Scientist: An arginine stands out among the acidic and greasy side chains at this site on our target, a prophage protein from Enterobacterales.

The target sequence is MSENNRMTNVPEFLGDLDAGVFMNKISAALNNVALGTDMNGGTGEVHLVFKFVQIDDGRLEVQHKLKMITPTKRGKKSEEDTTKTPMWVGKGGKMTLLPEDQGQLFGIDGSVDGKLKAVK

The starting nanobody, numbered sequentially rather than by an antibody scheme, is QVQLQESGGGLVQAGSSLRLACAATGSIFSRLLMGWYRQAPGKQRGMVAIIKSTGRTEYADSVKGRFTISRDNAKNTVYLQMNSLKPEDTATYYCHALLAASSDVPADKYDYWGQGTQVTVSS

Folding the sequences together gives this model.
């Protein structure tokens, strides 16, 4: 299949967040909120929020929040959790765990790529 | 603080096998992936093999069919089985780990490297 390799692969991206833990949490959240809403009526919600914070040239910290709002007999229960996953930004904005230019990984321990990270 | 220690390097004859190990110690929460990279004198460090937390692997073309990356989560260890070694595999082999952020990991430190282990393959 011919794919535009400049586009973020959404299933792969979601599966990479927090080593697969985020996707597992989404799955559980959907089940719990659906069950609670079916049992108690009212409105349930699952919120996914992605915040992108630059941490280096071509690298973002993807802050991914999962929030659940679950109806109960007496009202609503709200739970949320945030985890952070670093991602490299490739051509066209494609996000991956490793950079397209492997030289961007090197330079911490005297590598030959010539780019050294600041030590402070 | 995460530390990576490689072992298993050495001097061997062409056609031999070696198994490298990379043991991770310290506060380790989520390992997004781990991998092996190598650098020969005068060359740029290059990817050899990686393994994602999902078990998905990738290999450099030059080692496909000869090298196998695997992991033992109980030991927090990643292995590189190197079969049918050639003189061109001679290099310092470095372990790399990519971690998700946690309260114990500084915001600007997601990549951790071992100090390297030498593999020398004589003809």
């Amino acid at each position: 299949m011919s794919e535009n390799n400049r586009m973020t692969n959404v299933p792969e991206f979601l599966g990479d967040l927090d080593a697969g833990v985020f996707m597992n949490k989404i799955s559980a959240a959907l089940n719990n909120v659906a069950l609670g809403t079916d049992m108690n009526g009212g409105t349930g919600e699952v919120h996914l929020v992605f915040k992108f914070v630059q941490i280096d040239d071509g690298r973002l910290e993807v802050q991914h929040k999962l929030k659940m709002i679950t109806p109960t007999k007496r009202g609503k229960k709200s739970e949320e959790d945030t985890t952070k996953t670093p991602m490299w930004v490739g051509k066209g904005g494609k996000m991956t765990l490793l950079p397209e230019d492997q030289g961007q990984l090197f330079g911490i321990d005297g590598s030959v790529d010539g780019k050294l990270k600041a030590v402070k | 603080q995460v530390q990576l220690q490689e072992s298993g390097g050495g001097l061997v004859q062409a056609g031999s096998s070696l198994r490298l190990a990379c043991a991770a110690t310290g506060s380790i929460f989520s390992r997004l992936l781990m991998g092996w990279y190598r650098q020969a004198p005068g060359k740029q460090r290059g990817m050899v093999a990686i393994i994602k937390s999902t078990g998905r692997t990738e290999y450099a073309d030059s080692v496909k069919g000869r090298f196998t990356i695997s992991r033992d989560n109980a030991k927090n260890t990643v292995y590189l089985q190197m079969n049918s070694l050639k003189p061109e595999d001679t290099a310092t082999y470095y372990c790399h780990a990519l971690l998700a952020a946690s309260s114990d990991v500084p915001a600007d430190k997601y990549d951790y490297w071992g100090q390297g282990t030498q593999v020398t393959v004589s003809s």

Colleague: That is target Arg59, paired with Asp111 in the binder's CDR3 loop. Every structure here, and every verdict on whether binding rises, falls or holds, is computed rather than measured. Each variant is compared with the template, the best design so far.

Scientist: Would the binder hold more firmly with glutamate in place of Leu32, isoleucine for Thr54, glutamine for Leu98 and leucine for Tyr110?

Colleague: No, far less firmly, by prediction, and no reliable pose emerges. In the template, both leucines touch target Leu97, and Tyr110 hydrogen-bonds to target Glu61. Losing greasy contacts and that hydroxyl may both hurt.

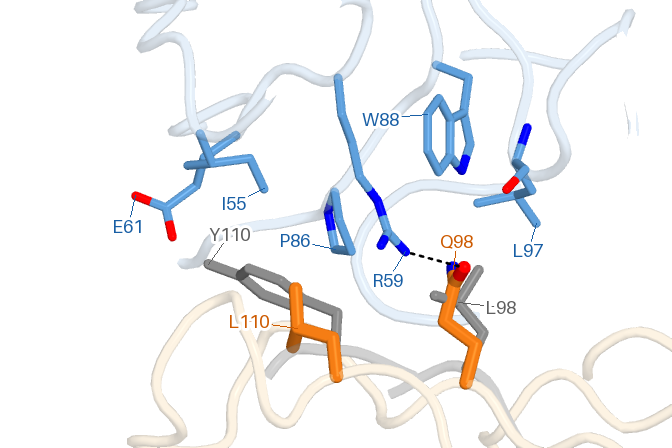
Leucine for Tyr110 and glutamine for Leu98 near target Glu61, Pro86 and Leu97, with old side chains gray, new ones orange and target residues blue. Here and below, any dashes link polar atoms that lie close in one sampled model; the text goes by what most predictions agree on, which may be fewer bonds.

Scientist: Where does a variant land with lysine in place of Arg31, phenylalanine for Leu33, tyrosine for Lys52 and leucine for Asp111?

Colleague: Far below the template in predicted binding, with no dependable pose. Lys52 pairs with target Glu12 and Asp16, and Asp111 with Arg59. Neutral replacements cannot make those salt bridges.

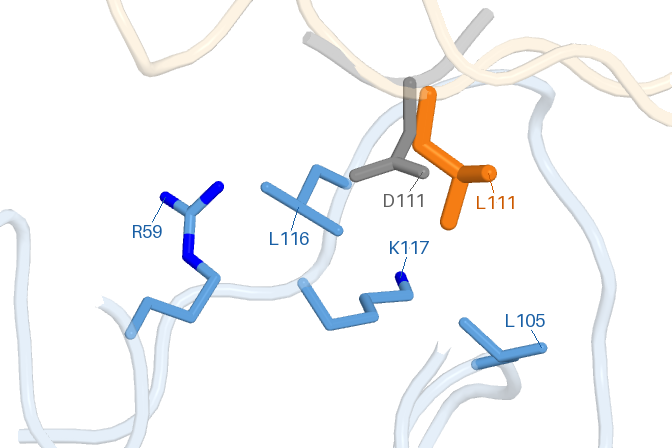
Leucine for Asp111 near target Arg59.

Scientist: Does it stick better with histidine in place of Arg56, aspartate for Leu98 and glutamine for both Ala100 and Ala101?

Colleague: No, predicted binding is much worse. Asp98 pairs with target Arg59 and both glutamines make hydrogen bonds, but the pose moves, position 56 loses target Glu12, and CDR1 loses contacts with target Asp18 and Ala19. New bonds need not repay lost ones.

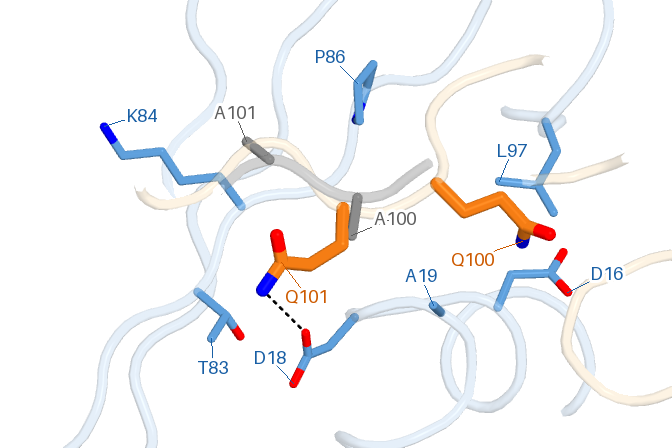
Glutamines for Ala100 and Ala101 near target Asp18, Ala19 and Lys84.

Scientist: Would glutamine in place of Tyr110 and glutamate for Asp111 tighten the hold?

Colleague: No, the predicted hold is far weaker and the pose uncertain. Glutamate keeps the charge, so I suspect the missing ring, which lies against target Ile55 and Pro86, though neither mutation is isolated.

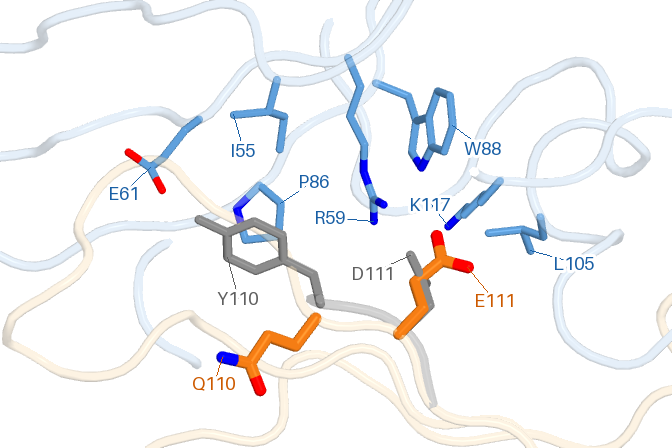
Glutamine for Tyr110 and glutamate for Asp111, overlaid on the earlier pose near target Ile55, Arg59 and Glu61.

Scientist: Where does tyrosine in place of Arg56, with phenylalanine for Leu98, land?

Colleague: Far below the template, as modelled. Phe98 touches more of the target, adding Arg59 and Pro86, but Tyr56 loses the salt bridge to target Glu12, and Ser30 its hydrogen bond to target Asp18. The ring may crowd its neighbours.

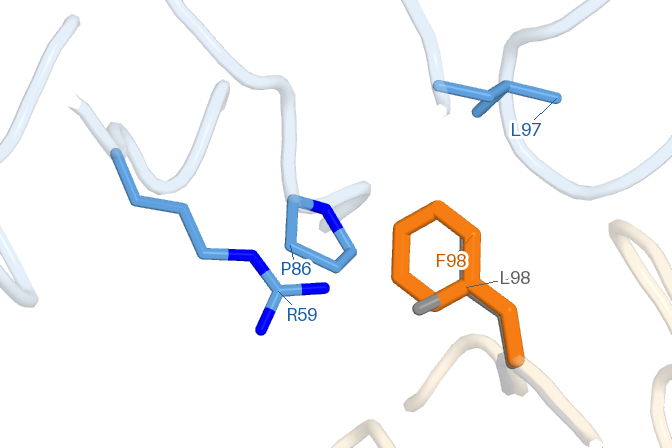
Phenylalanine for Leu98 near target Arg59, Pro86 and Leu97.

Scientist: Does binding improve with methionine in place of Leu32, aspartate for Ser53, serine for Ala100 and asparagine for Asp111?

Colleague: No, it is predicted to fall sharply, leaving no trustworthy pose. Asn111 lacks the charge for target Arg59, and Asp53 brings an acid near the target's acidic loop. Either could contribute.

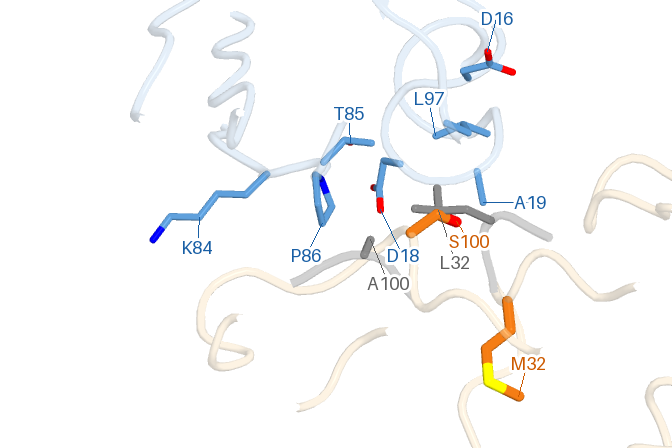
Methionine for Leu32 and serine for Ala100 near target Asp18, Ala19 and Pro86.

Scientist: Would the grip be firmer with glutamate in place of Ser30, glycine for Ala101, threonine for Val105 and glycine for Lys109?

Colleague: Yes, it is predicted to be firmer, and this becomes the template. Position 30 trades target Asp18 for Val21, Gly101 keeps the backbone bond to target Lys84, and Thr105 just reaches target Glu61 and Lys84. Position 109 stays clear. These contacts do not clearly explain the gain.

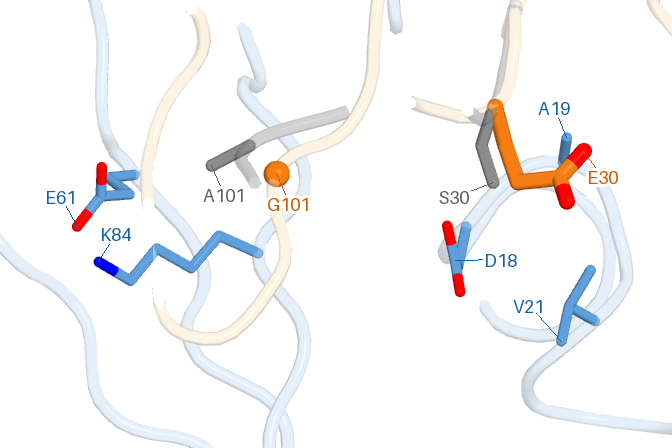
Glutamate for Ser30 and glycine for Ala101 near target Asp18, Val21 and Lys84.

Scientist: Where does asparagine in place of Glu30, with arginine for Glu58, land?

Colleague: Above the template in predicted binding, so both carry forward. Asn30 gives up target Val21 and only grazes Ala19, while position 58 makes no lasting contact. Removing two negative charges may suit this acidic site.

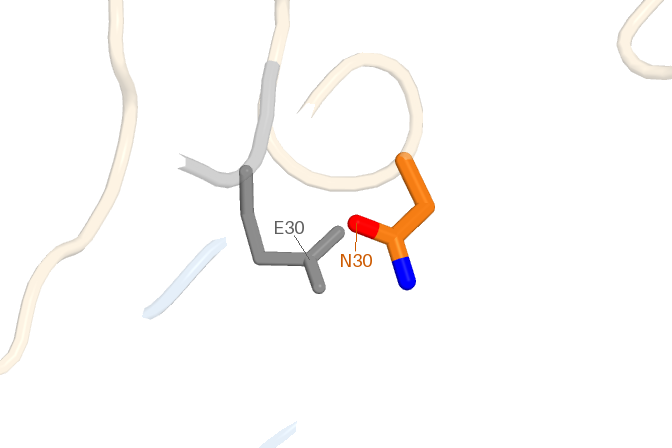
Asparagine for Glu30, with the old binder overlaid on the new pose and no target residue near enough to draw.

Scientist: Does it stick better with lysine in place of Arg31, phenylalanine for Leu98 and proline for Gly101?

Colleague: No, much worse, by prediction. In this template Arg31 pairs with target Asp18, which Lys31 fails to do despite its charge. Phe98 adds target Pro86, but the binder shifts and Thr105 loses a hydrogen bond to target Lys84.

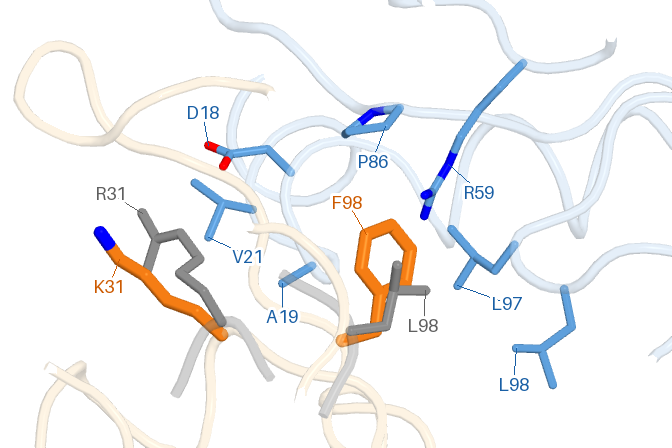
Phenylalanine for Leu98 and lysine for Arg31 near target Asp18, Pro86 and Leu97.

Scientist: Would valine in place of Ser53, alanine for Ser102 and asparagine for Asp111 strengthen the hold?

Colleague: No, the computed hold is far weaker, without a credible pose. Ser102 bonds to target Lys84 through its backbone, which alanine could also do. Valine may crowd target Ala19, and Arg59 again loses its acidic partner.

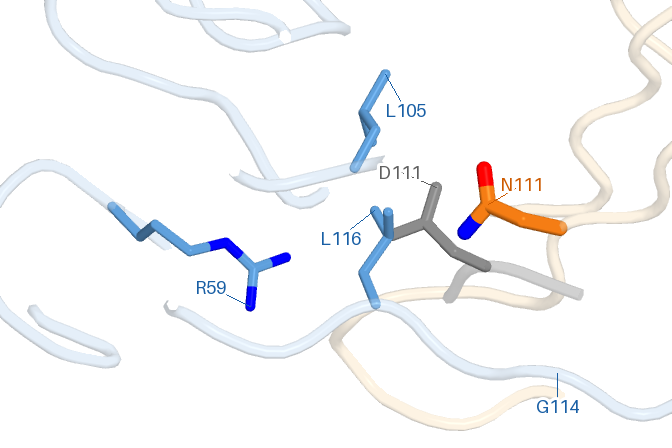
Asparagine for Asp111 near target Arg59.

Scientist: Where does the variant land with alanine in place of Ser53, lysine for Thr57 and proline for Ala107?

Colleague: Above the template, as predicted, and it takes over. The pose shifts, Ala53 loses serine's hydrogen bond to target Ala19, and the other two make no stable contact. Added positive charge or a stiffer CDR3 might help, but the contacts give no explanation.

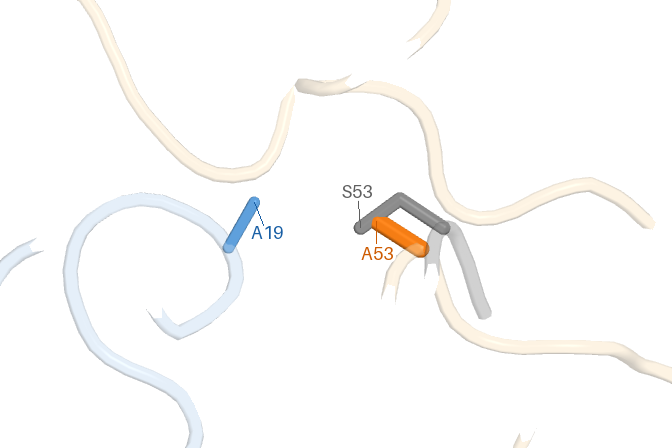
Alanine for Ser53 beside target Ala19.

Scientist: Does binding improve with glycine in place of Arg31, asparagine for Ala100 and leucine for Tyr110?

Colleague: No, predicted binding drops steeply. Gly31 loses the salt bridge to target Asp18, and Leu110 loses target Ile55 and Glu61. Asn100 makes hydrogen bonds, but gives up alanine's backbone pairing with target Asp18 and Ala19.

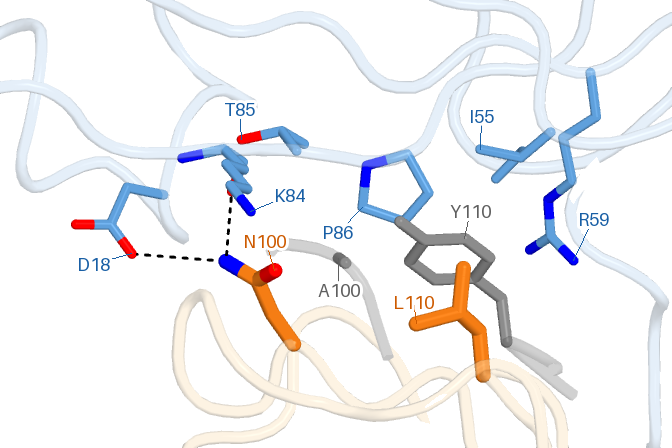
Asparagine for Ala100 and leucine for Tyr110 near target Asp18, Ile55 and Pro86, with the old binder overlaid on the new pose.

Scientist: Would it hold more firmly with tryptophan in place of Ser103 and isoleucine for Tyr110?

Colleague: No, far less firmly in the model, and the pose is unresolved. Ser103 only skims the target strand around Thr83, where tryptophan may not fit. Isoleucine offers target Glu61 no hydroxyl.

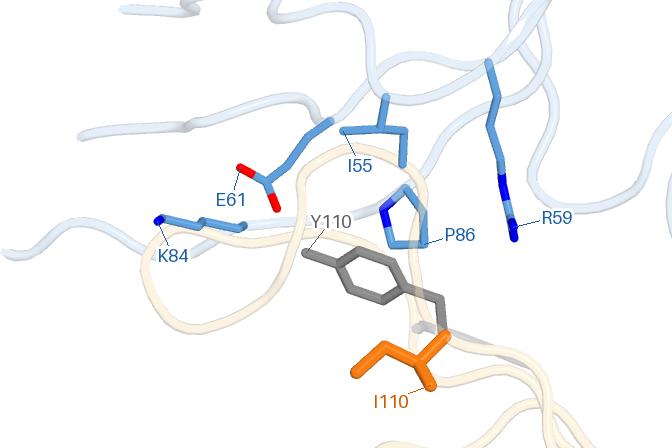
Isoleucine for Tyr110, overlaid on the earlier pose near target Ile55, Glu61 and Pro86.

Scientist: Where does a variant land with serine in place of Ala53, proline for Leu99, alanine for Gly101 and glycine for Ser102?

Colleague: Far below the template in expected binding. Gly102 keeps the backbone bond to target Lys84, and Arg56 regains target Glu12, but the pose moves and both Arg31 and Ala100 lose bonds to target Asp18. CDR3 may be reshaped.

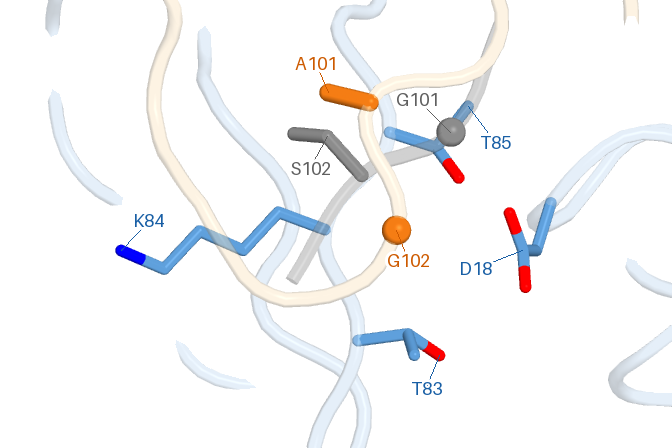
Glycine for Ser102 and alanine for Gly101 near target Asp18, Lys84 and Thr85.

Scientist: Does glycine in place of Ala100, with glutamate for Asp111, make it stick better?

Colleague: No, predicted binding is worse, though both the backbone pairing and the salt bridge to target Arg59 survive. Position 100 no longer packs against target Ala19, so the lost methyl group, or the longer acid at 111, may be the cost.

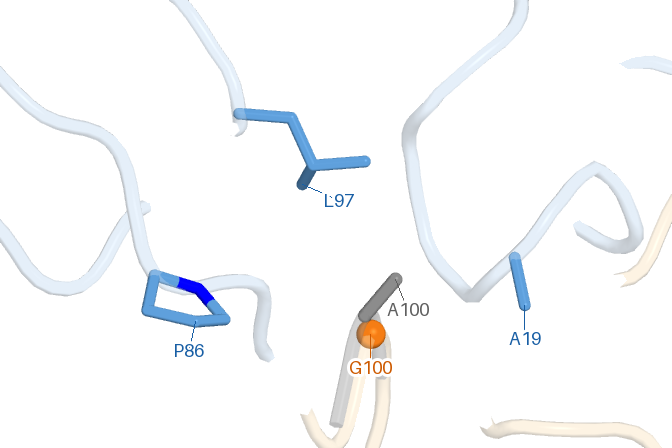
Glycine for Ala100 near target Ala19, Pro86 and Leu97.

Scientist: Would serine in place of Ala53 and valine for Thr105 give a firmer grip?

Colleague: No, the predicted grip is weaker. Ser53 regains its bond to target Ala19, but Val105 loses threonine's hydrogen bonds to target Glu61 and Lys84. The two side chains are similar in shape, which points to the hydroxyl, though both mutations come together.

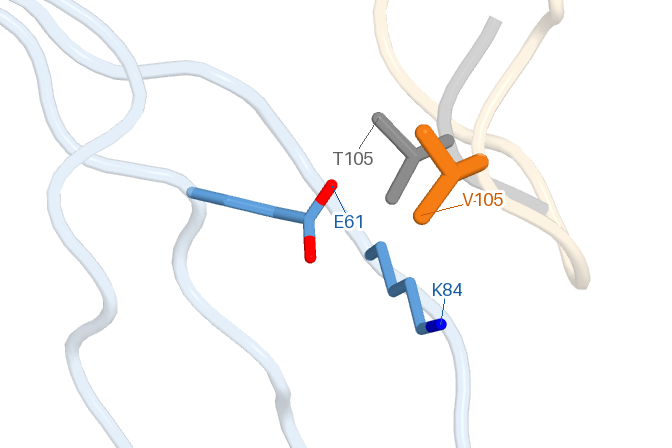
Valine for Thr105 near target Glu61 and Lys84.

Scientist: Which design is best overall?

Colleague: The one carrying Asn30, Ala53, Lys57, Arg58, Gly101, Thr105, Pro107 and Gly109. It is predicted to bind far better than the start, with a confidently modelled interface.

Its sequence is QVQLQESGGGLVQAGSSLRLACAATGSIFNRLLMGWYRQAPGKQRGMVAIIKATGRKRYADSVKGRFTISRDNAKNTVYLQMNSLKPEDTATYYCHALLAGSSDTPPDGYDYWGQGTQVTVSS

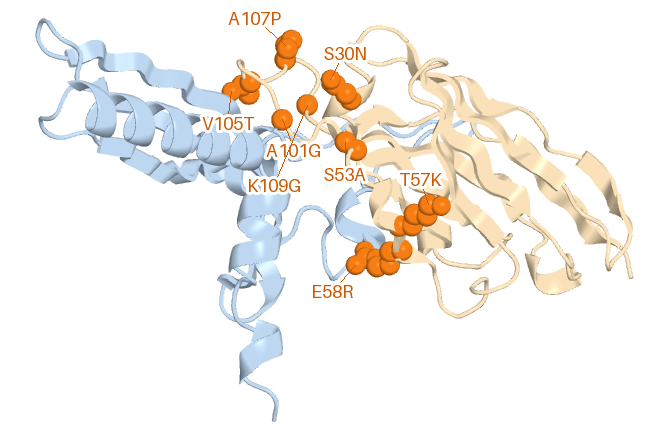
The final complex, with the target pale blue, the binder pale orange and side chains that differ from the start as orange spheres.

Scientist: What does this target want from a binder?

Colleague: The predictions favor matched charges: binder Arg31 for target Asp18, Lys52 for Glu12 and Asp16, and Asp111 for Arg59. They favor hydroxyls from binder Tyr110 and Thr105 at target Glu61, with the tyrosine ring against Ile55 and Pro86. Small binder residues at 100 to 102 suit backbone pairing with target Asp18, Ala19 and Lys84.

Binder Leu33, Ile50 and Leu98 cover target Leu97 and Leu98, while framework Tyr37 and Trp113 cover target Leu105 and Phe106. Mutations always came in groups, so individual credit is inferred, but the predictions argue against neutralizing Asp111, replacing Tyr110 or Arg31, or putting phenylalanine at binder position 98.